# Side-chain swaps in a nanobody against Enhancer of rudimentary homolog

The target is Enhancer of rudimentary homolog from Sporadotrichida: MNSSVQDRKIAAESNKGHTILLLQFTPDDNSRTFLDYDDIYKCVDGLCQLYEQKLKVSNPGQNEVQYDVNALFQYLDSLKDLGCLVYNANIKGYEPKSREWIKGQIYNSLKGQATQ

The starting nanobody, numbered sequentially like the target: QVQLQESGGGLVQAGGSLRLSCAASGGSIFNYVMAWFRQAPGKAREFAAGISRFSGDTDYEDSVKGRFTISRDNAKNTMYLQMNSLKPEDTAVYYCAARALGQSDLSTDPSSYAYWGKGTQVTVSS

Co-folded model of the target and the binder:
Amino acid sequence: MNSSVQDRKIAAESNKGHTILLLQFTPDDNSRTFLDYDDIYKCVDGLCQLYEQKLKVSNPGQNEVQYDVNALFQYLDSLKDLGCLVYNANIKGYEPKSREWIKGQIYNSLKGQATQ
Amino acid sequence: QVQLQESGGGLVQAGGSLRLSCAASGGSIFNYVMAWFRQAPGKAREFAAGISRFSGDTDYEDSVKGRFTISRDNAKNTMYLQMNSLKPEDTAVYYCAARALGQSDLSTDPSSYAYWGKGTQVTVSS
């Protein structure tokens, strides 16, 4: 019998790998930067914090800004460039991931939290 | 700012099940670390279960592990606590709570939570 249960566990653990976020805010090359996080989910928290900071500048005096996942996705799409490198212990190296992959992780995480 | 309202409490016999709901308004639960706490009469409010924003990571107090399951439906803006194999010692008022926006770590400390529901009574008879 195949080892599909172990393969799914290994894949899930690799999504917890160290993550280097690569981004460019505007067409200006000087807006390029990188940030590192313990895993993709902490990276997404960081992206949310960047968007929240932008919203706070736009709405001074509010204690807390409100947004939904569609607003977050629009923000991510507004970035000139967005991607990440995710460490995979199985290959002992970093795998490049696209903007669409990052958005997919957010979507799948939100879908996976619901009970049946 | 987000407002939380629990429902689903009640009287149940030992060994039974209940599902608590925590409906949110005025904000999206998508952005909060959330948890359930419980308080038996005359006792301190204690952590029962918590859930991360994105990873699906959960944490449970030892006495409820394997019996309680925390989850949330971001589309319905509602968090849940499925409670199975209930025991009389699970009798308490159950509260849902959320950390302030920008806080990303799970915490078992009630002082780390900024928003609270009013609570729902769970009573488990023998």
């Amino acid at each position: 019998m195949n080892s599909s249960v172990q393969d799914r566990k290994i894949a899930a653990e690799s999504n917890k790998g160290h993550t280097i976020l690569l981004l460019q805010f505007t067409p200006d090359d000087n807006s390029r930067t990188f940030l590192d996080y313990d895993d993709i989910y902490k990276c997404v928290d960081g992206l949310c914090q960047l968007y929240e900071q932008k919203l706070k500048v736009s709405n001074p005096g509010q204690n807390e800004v409100q947004y939904d996942v569609n607003a977050l996705f629009q923000y991510l799409d507004s970035l000139k460039d967005l991607g990440c490198l995710v460490y995979n212990a199985n290959i002992k190296g970093y795998e490049p991931k696209s903007r669409e992959w990052i958005k997919g992780q957010i979507y799948n995480s939100l879908k996976g939290q619901a009970t049946q | 700012q987000v407002q939380l309202q629990e429902s689903g409490g009640g009287l149940v016999q030992a060994g039974g099940s209940l599902r608590l709901s925590c409906a949110a308004s005025g904000g999206s639960i998508f952005n909060y670390v959330m948890a359930w706490f419980r308080q038996a009469p005359g006792k301190a409010r204690e952590f029962a279960a918590g859930i991360s924003r994105f990873s699906g990571d959960t944490d449970y107090e030892d006495s409820v592990k394997g019996r309680f399951t925390i989850s949330r439906d971001n589309a319905k803006n509602t968090m849940y606590l499925q409670m199975n194999s209930l025991k009389p010692e699970d009798t308490a008022v159950y509260y849902c709570a959320a950390r302030a926006l920008g806080q990303s770590d799970l915490s078992t400390d009630p002082s780390s939570y900024a928003y609270w529901g009013k609570g729902t009574q769970v009573t488990v008879s023998s």

Every structure and binding effect here is a computed prediction, not a measurement.

## Arg53 to Asn

Is swapping the binder's Arg53 to Asn worth pursuing? No, predicted binding is far worse than the starting baseline's. In CDR2, Arg53 rests against target Cys48 and hydrogen-bonds through its backbone to Gln113. The variant has no reliable pose, perhaps because Asn lacks arginine's reach and charge.

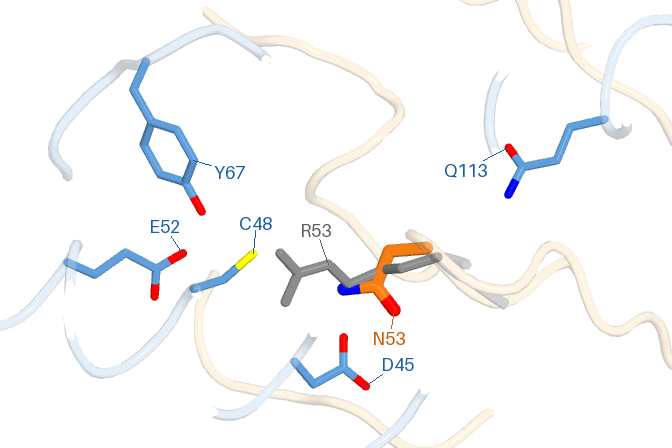
Arg53 to Asn, overlaid on the baseline pose near Asp45, Cys48 and Gln113, with the old side chain gray, the new orange and target residues blue. Here and below, any dashes link polar atoms that lie close in one sampled model; the discussion ignores those that don't recur across predictions.

## Tyr32 to Glu

What is the predicted effect of Tyr32 to Glu, in CDR1? Strongly negative. The tyrosine lies against target Glu64 and hydrogen-bonds to it. No dependable pose emerges with Glu, plausibly because the two acids repel.

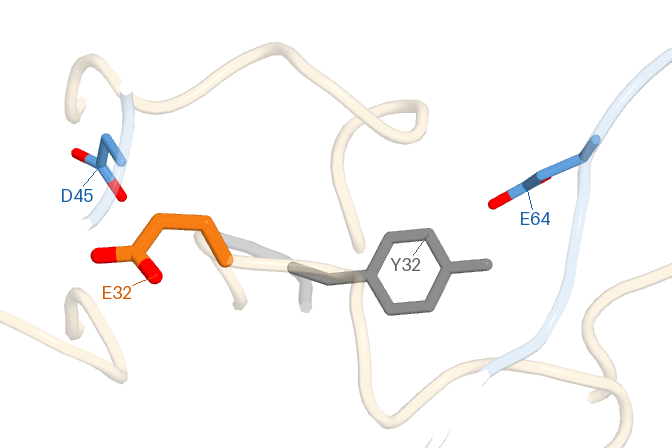
Tyr32 to Glu, overlaid on the baseline pose near target Glu64.

## Ser55 to Asp

Is Ser55 to Asp a gain, a loss or neutral? A large predicted loss. This small CDR2 residue sits against target Tyr41. The variant's placement is uncertain, but a carboxylate may fit poorly beside that ring.

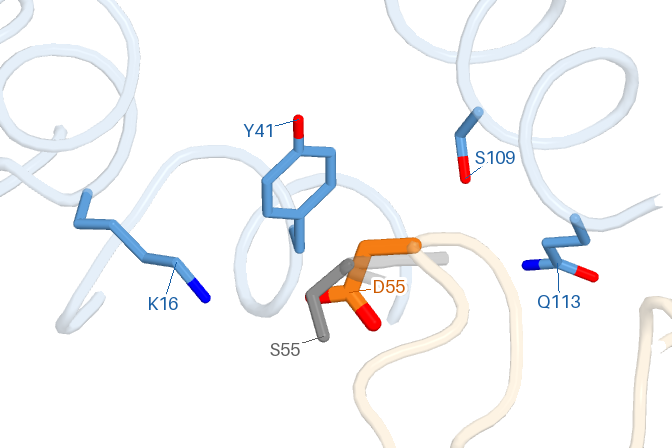
Ser55 to Asp, overlaid on the baseline pose near target Tyr41.

## Ser55 to Ile

Would Ser55 to Ile be preferred over the baseline? No, the baseline is predicted to bind far better. A hydrophobic partner for target Tyr41 sounds reasonable, yet the pose is again unresolved. Both replacements suggest that this spot needs serine's small size or its hydroxyl.

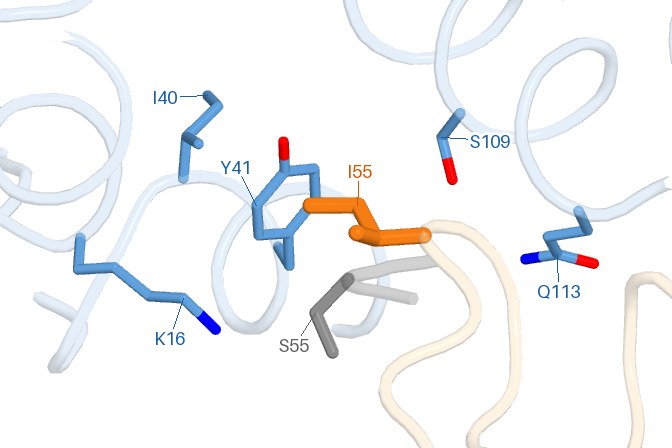
Ser55 to Ile, overlaid on the baseline pose near target Ile40 and Tyr41.

## Asn31 to Tyr, Tyr32 to Gln and Ser104 to Thr

How would Asn31 to Tyr, Tyr32 to Gln and Ser104 to Thr together change the interaction? They are predicted to weaken it greatly. In the baseline, Asn31 hydrogen-bonds to the target's Tyr67 backbone, Tyr32 engages Glu64, and Ser104 in CDR3 touches Asp45. The variant has no trustworthy pose, and no single swap can be blamed.

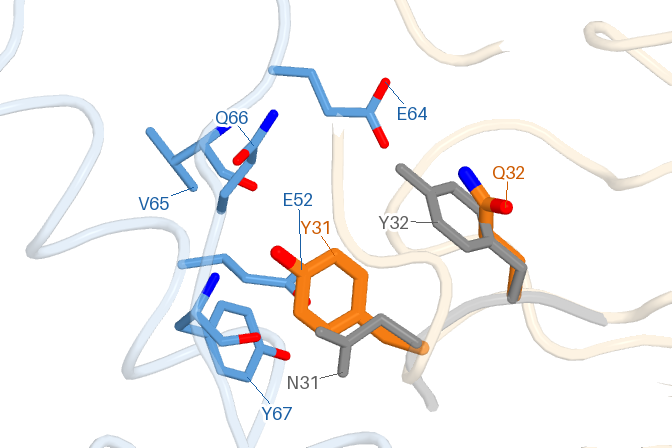
Asn31 to Tyr and Tyr32 to Gln, overlaid on the baseline pose near target Glu64 and Tyr67.

## Asp105 to Gly

Does Asp105 to Gly make the binder stickier? No, it is modelled as far less sticky, with no settled pose. Glycine cannot make the aspartate's salt bridge to target Lys42, and it may also loosen CDR3.

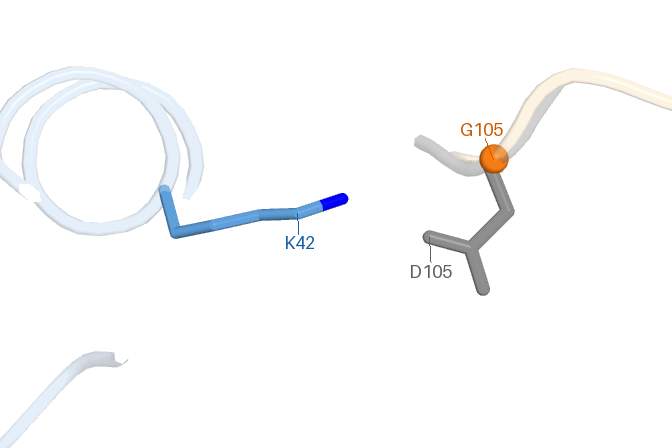
Asp105 to Gly, overlaid on the baseline pose near target Lys42.

## Phe54 to Gly

Is Phe54 to Gly worth pursuing? No, it is predicted to bind worse. This CDR2 ring nestles among target Tyr41, Val44, Asp45, Cys48 and Ile106. The variant cannot be placed reliably, and removing the ring probably leaves that largely hydrophobic patch unfilled.

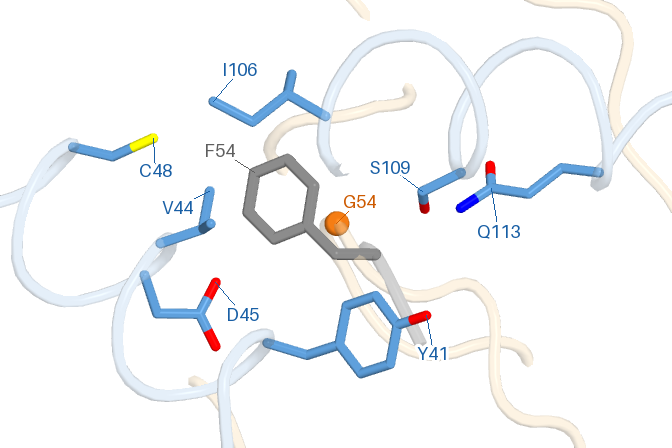
Phe54 to Gly, overlaid on the baseline pose near target Tyr41, Val44 and Cys48.

## Ser104 to Thr

What does Ser104 to Thr alone do to predicted binding? The effect is positive, and this variant becomes the baseline. Both residues touch target Asp45, so the contacts leave the gain unexplained, though the extra methyl may improve the fit. The earlier triple's loss therefore probably involves its CDR1 swaps.

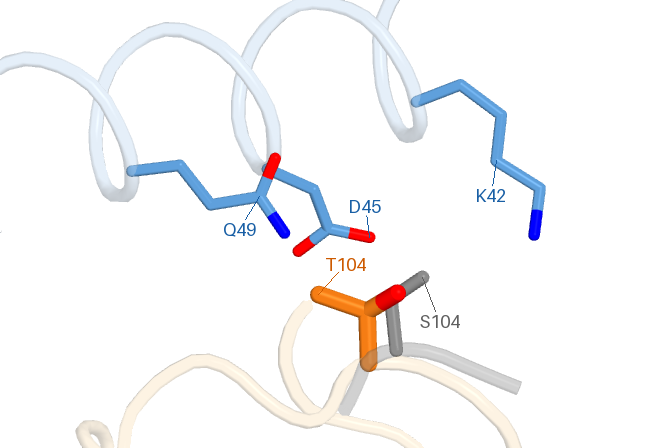
Ser104 to Thr, with target Lys42, Asp45 and Gln49.

## Ala100 to Arg

Is Ala100 to Arg, in CDR3, a gain, a loss or neutral? A predicted gain, and it joins Thr104 in the baseline. Alanine has no lasting target contact, and arginine only grazes Glu64, so general attraction to an acidic surface may be the reason. Elsewhere, binder Ser28 gains a backbone hydrogen bond to target Gln66, while binder Asn74 stops resting on Leu110.

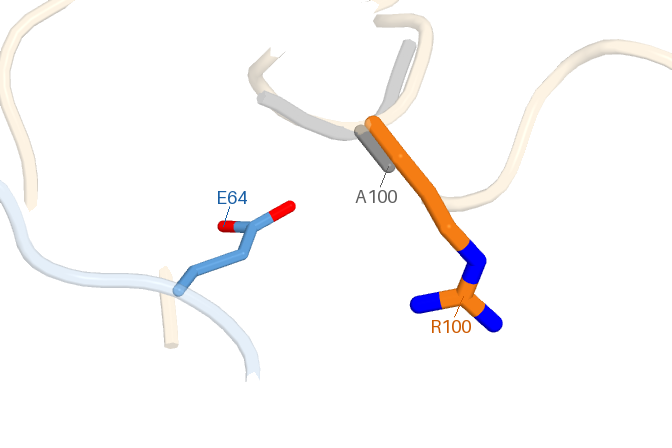
Ala100 to Arg, with target Glu64.

## Gly102 to Leu

Would Gly102 to Leu be preferred for engaging the target? No, the baseline is predicted to bind far better. This CDR3 glycine's backbone hydrogen-bonds to target Gln49. The variant yields no convincing pose, so the cause is unclear, though this version of the loop may accommodate leucine poorly.

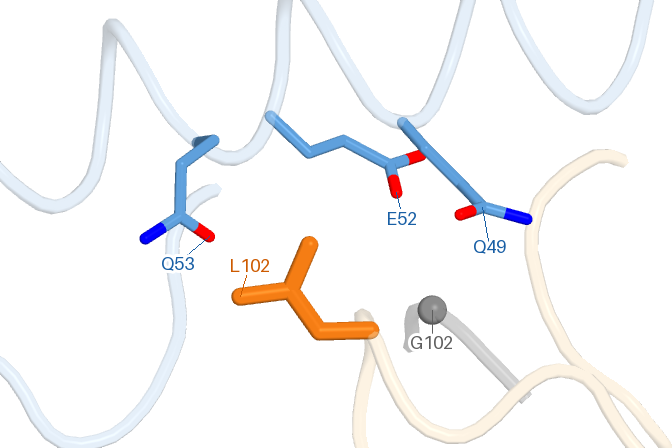
Gly102 to Leu, with target Gln49, Glu52 and Gln53.

## Gly26 to Asp, Phe30 to Trp and Tyr32 to Arg

How would the CDR1 swaps Gly26 to Asp, Phe30 to Trp and Tyr32 to Arg change the interaction? They are predicted to strengthen it greatly, and all three enter the baseline.

Position 26 makes no persistent contact either way. Trp30 keeps phenylalanine's packing against target Tyr67, Asp68, Val69 and Leu110 and adds a hydrogen bond to the Tyr67 backbone. Arg32 trades tyrosine's hydrogen bonds to target Glu64 and Gln66 for a salt bridge with Glu64. Binder Arg53 gains a salt bridge to target Asp45, while binder Asp105 loses its bridge to Lys42, which suggests that pairing is dispensable here. The credit belongs to the three swaps as a set.

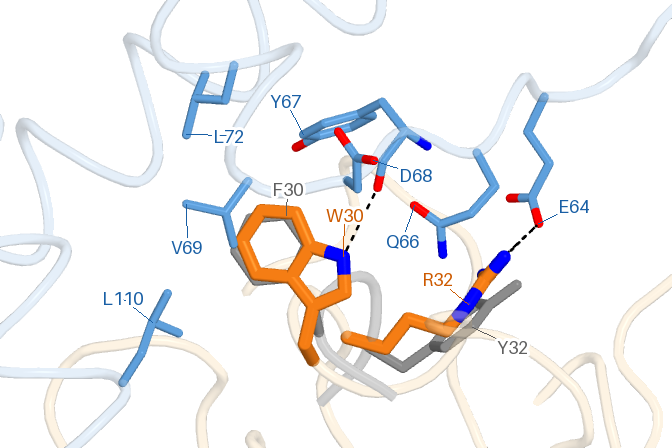
Phe30 to Trp and Tyr32 to Arg, with target Glu64, Tyr67, Val69 and Leu110.

## Thr104 to Tyr

Does Thr104 to Tyr make the binder stickier? No, it is predicted to be less sticky. Tyrosine leaves target Asp45 to lie against Gln49 and hydrogen-bond to Glu52. Meanwhile, binder Trp30 and Arg53 lose hydrogen bonds to the target's backbone, suggesting that the bulky ring disturbs the wider fit.

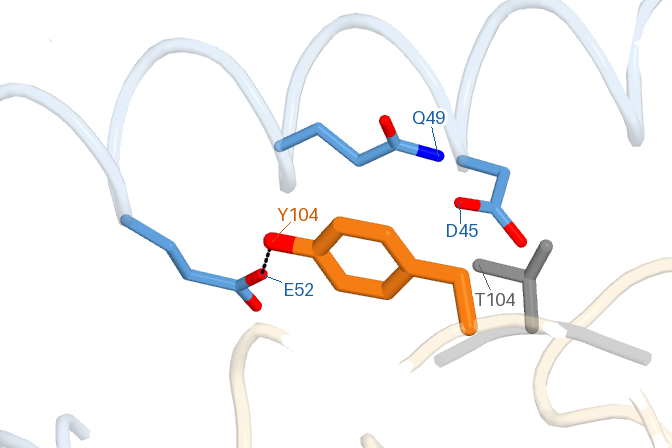
Thr104 to Tyr, with target Asp45, Gln49 and Glu52.

## Phe54 to Tyr

Is Phe54 to Tyr worth pursuing? No, predicted binding is worse. Both rings contact target Val44, Asp45, Cys48 and Leu110, and both backbones bond to Ser109. The contacts do not explain the drop, but burying an extra hydroxyl could be costly.

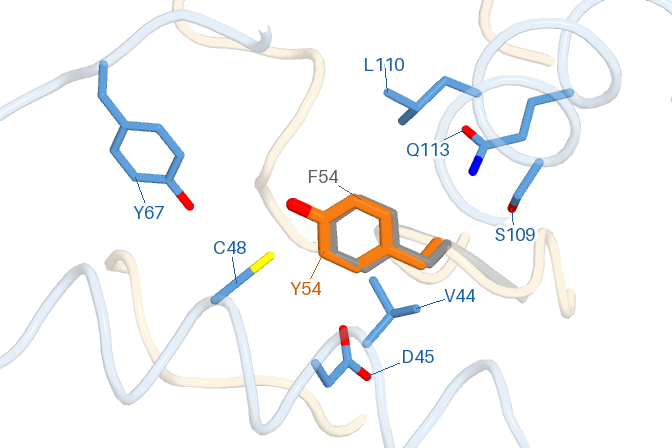
Phe54 to Tyr, with target Val44, Asp45, Cys48 and Leu110.

## Gly102 to Leu in the current baseline

What is the predicted effect of Gly102 to Leu with the CDR1 swaps in place? Neutral, so glycine stays. Leucine keeps the backbone hydrogen bond to target Gln49, loses one to Glu52, and packs against Gln49, Glu52 and Gln53. Those changes may cancel out. The contrast with the earlier loss shows how much a swap depends on its background.

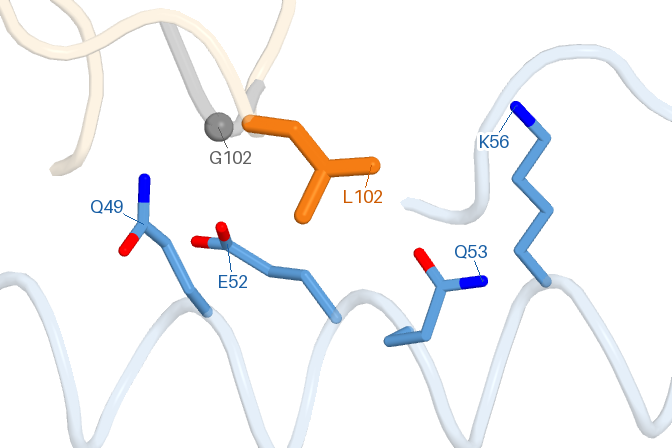
Gly102 to Leu, with target Gln49, Glu52, Gln53 and Lys56.

## Asn31 to Leu

Is Asn31 to Leu a gain, a loss or neutral? Predicted binding is about unchanged, and the baseline stands. Asparagine hydrogen-bonds to target Gln66 and leans on Tyr67, whereas leucine merely brushes Leu110. The binder adopts a different pose, however, so the tie says little about leucine's fit in the original site.

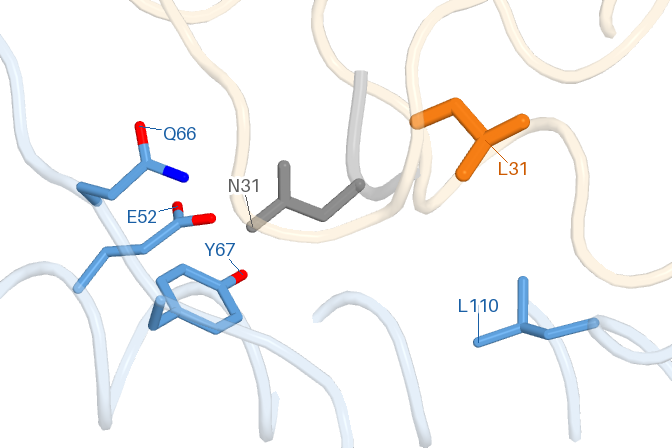
Asn31 to Leu, with target Gln66, Tyr67 and Leu110.

## Trp30 to Phe

Would reverting Trp30 to Phe be preferred? No, neither is predicted to bind better, and Trp stays. Phenylalanine loses the hydrogen bond to the target's Tyr67 backbone but covers the same four residues. That bond therefore seems optional, which points toward Arg32 in the earlier gain, although Asp26 is never tested separately.

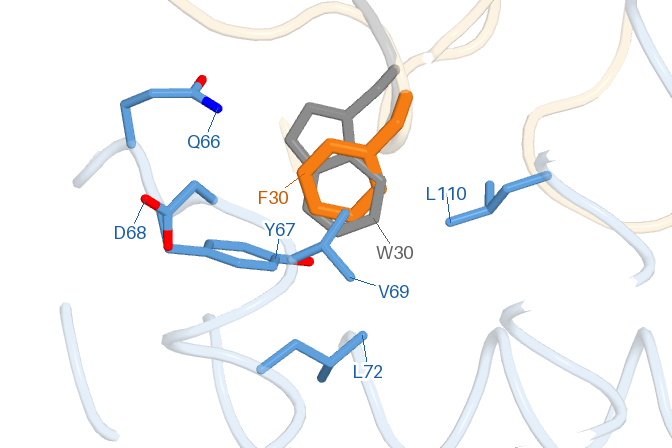
Trp30 to Phe, with target Tyr67, Asp68, Val69 and Leu110.

## Gly27 to Ser, Leu101 to Tyr and Thr104 to His

How would Gly27 to Ser, Leu101 to Tyr and Thr104 to His change the interaction? They are predicted to weaken it greatly. In CDR1, Ser27 hydrogen-bonds to target Gln66, which glycine only skims. In CDR3, Tyr101 stays on target Glu64 but exchanges Glu52 for Gln66, and His104 leaves Asp45 for Gln49. The pose shifts, and binder Trp30 and Asn31 lose hydrogen bonds. Added bulk may be responsible, but the swaps cannot be separated.

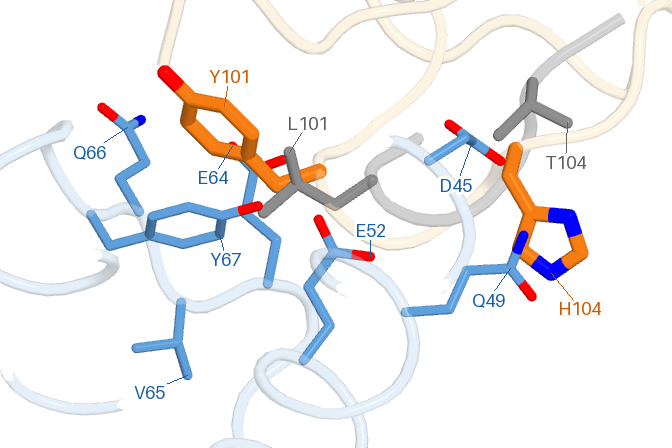
Leu101 to Tyr and Thr104 to His, with target Asp45, Gln49, Glu64 and Gln66.

## Gly27 to Leu, Ser28 to Tyr and Trp30 to His

Do Gly27 to Leu, Ser28 to Tyr and Trp30 to His make the binder stickier? No, it is computed to be far less sticky. Leu27, like glycine, hardly reaches target Gln66, and Tyr28 trades serine's faint contact there for Tyr67 and Asp68. His30 keeps the bond to the target's Tyr67 backbone but loses Val69, and binder Asn31 lets go of Gln66. Poorer hydrophobic coverage or a distorted CDR1 could contribute, though no swap is isolated.

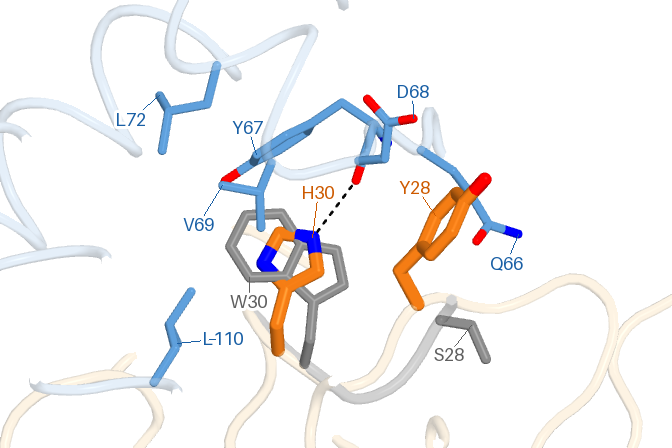
Ser28 to Tyr and Trp30 to His, with target Tyr67, Asp68 and Val69.

## What the target wants

The best design carries Gly26 to Asp, Phe30 to Trp, Tyr32 to Arg, Ala100 to Arg and Ser104 to Thr, and is predicted to bind far better than the start: QVQLQESGGGLVQAGGSLRLSCAASDGSIWNRVMAWFRQAPGKAREFAAGISRFSGDTDYEDSVKGRFTISRDNAKNTMYLQMNSLKPEDTAVYYCAARRLGQTDLSTDPSSYAYWGKGTQVTVSS

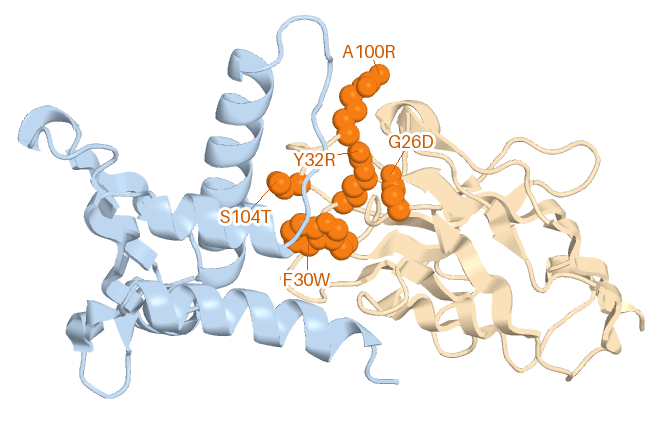
The final complex, with the target pale blue, the binder pale orange and the changed side chains as orange spheres.

The predictions favor two aromatic anchors on the binder: Phe54 against target Val44, Cys48 and Leu110, and Trp or Phe at position 30 against Tyr67, Val69 and Leu110. They also favor positive charge facing the target's acids, with Arg53 at Asp45 and Glu52, and Arg32 and Arg100 near Glu64.

Small hydroxyl-bearing residues suit binder positions 55 and 104, with Ser beside target Tyr41 and Thr beside Asp45. Binder Leu101, Gly102 and Tyr115 contact the target around Gln49, Glu52 and Glu64. Framework residues Arg72, Asp73 and Asn74 hold target Leu110, Gln113 and Ala114, though no swap tests them.

The predictions argue against an acid at binder position 32, Asn at 53, Gly or Tyr at 54, Asp or Ile at 55, a bulky ring at 104 and Gly at 105. Leucine at 102 is tolerated at best. Throughout, a new contact is worth little if it unsettles those already in place.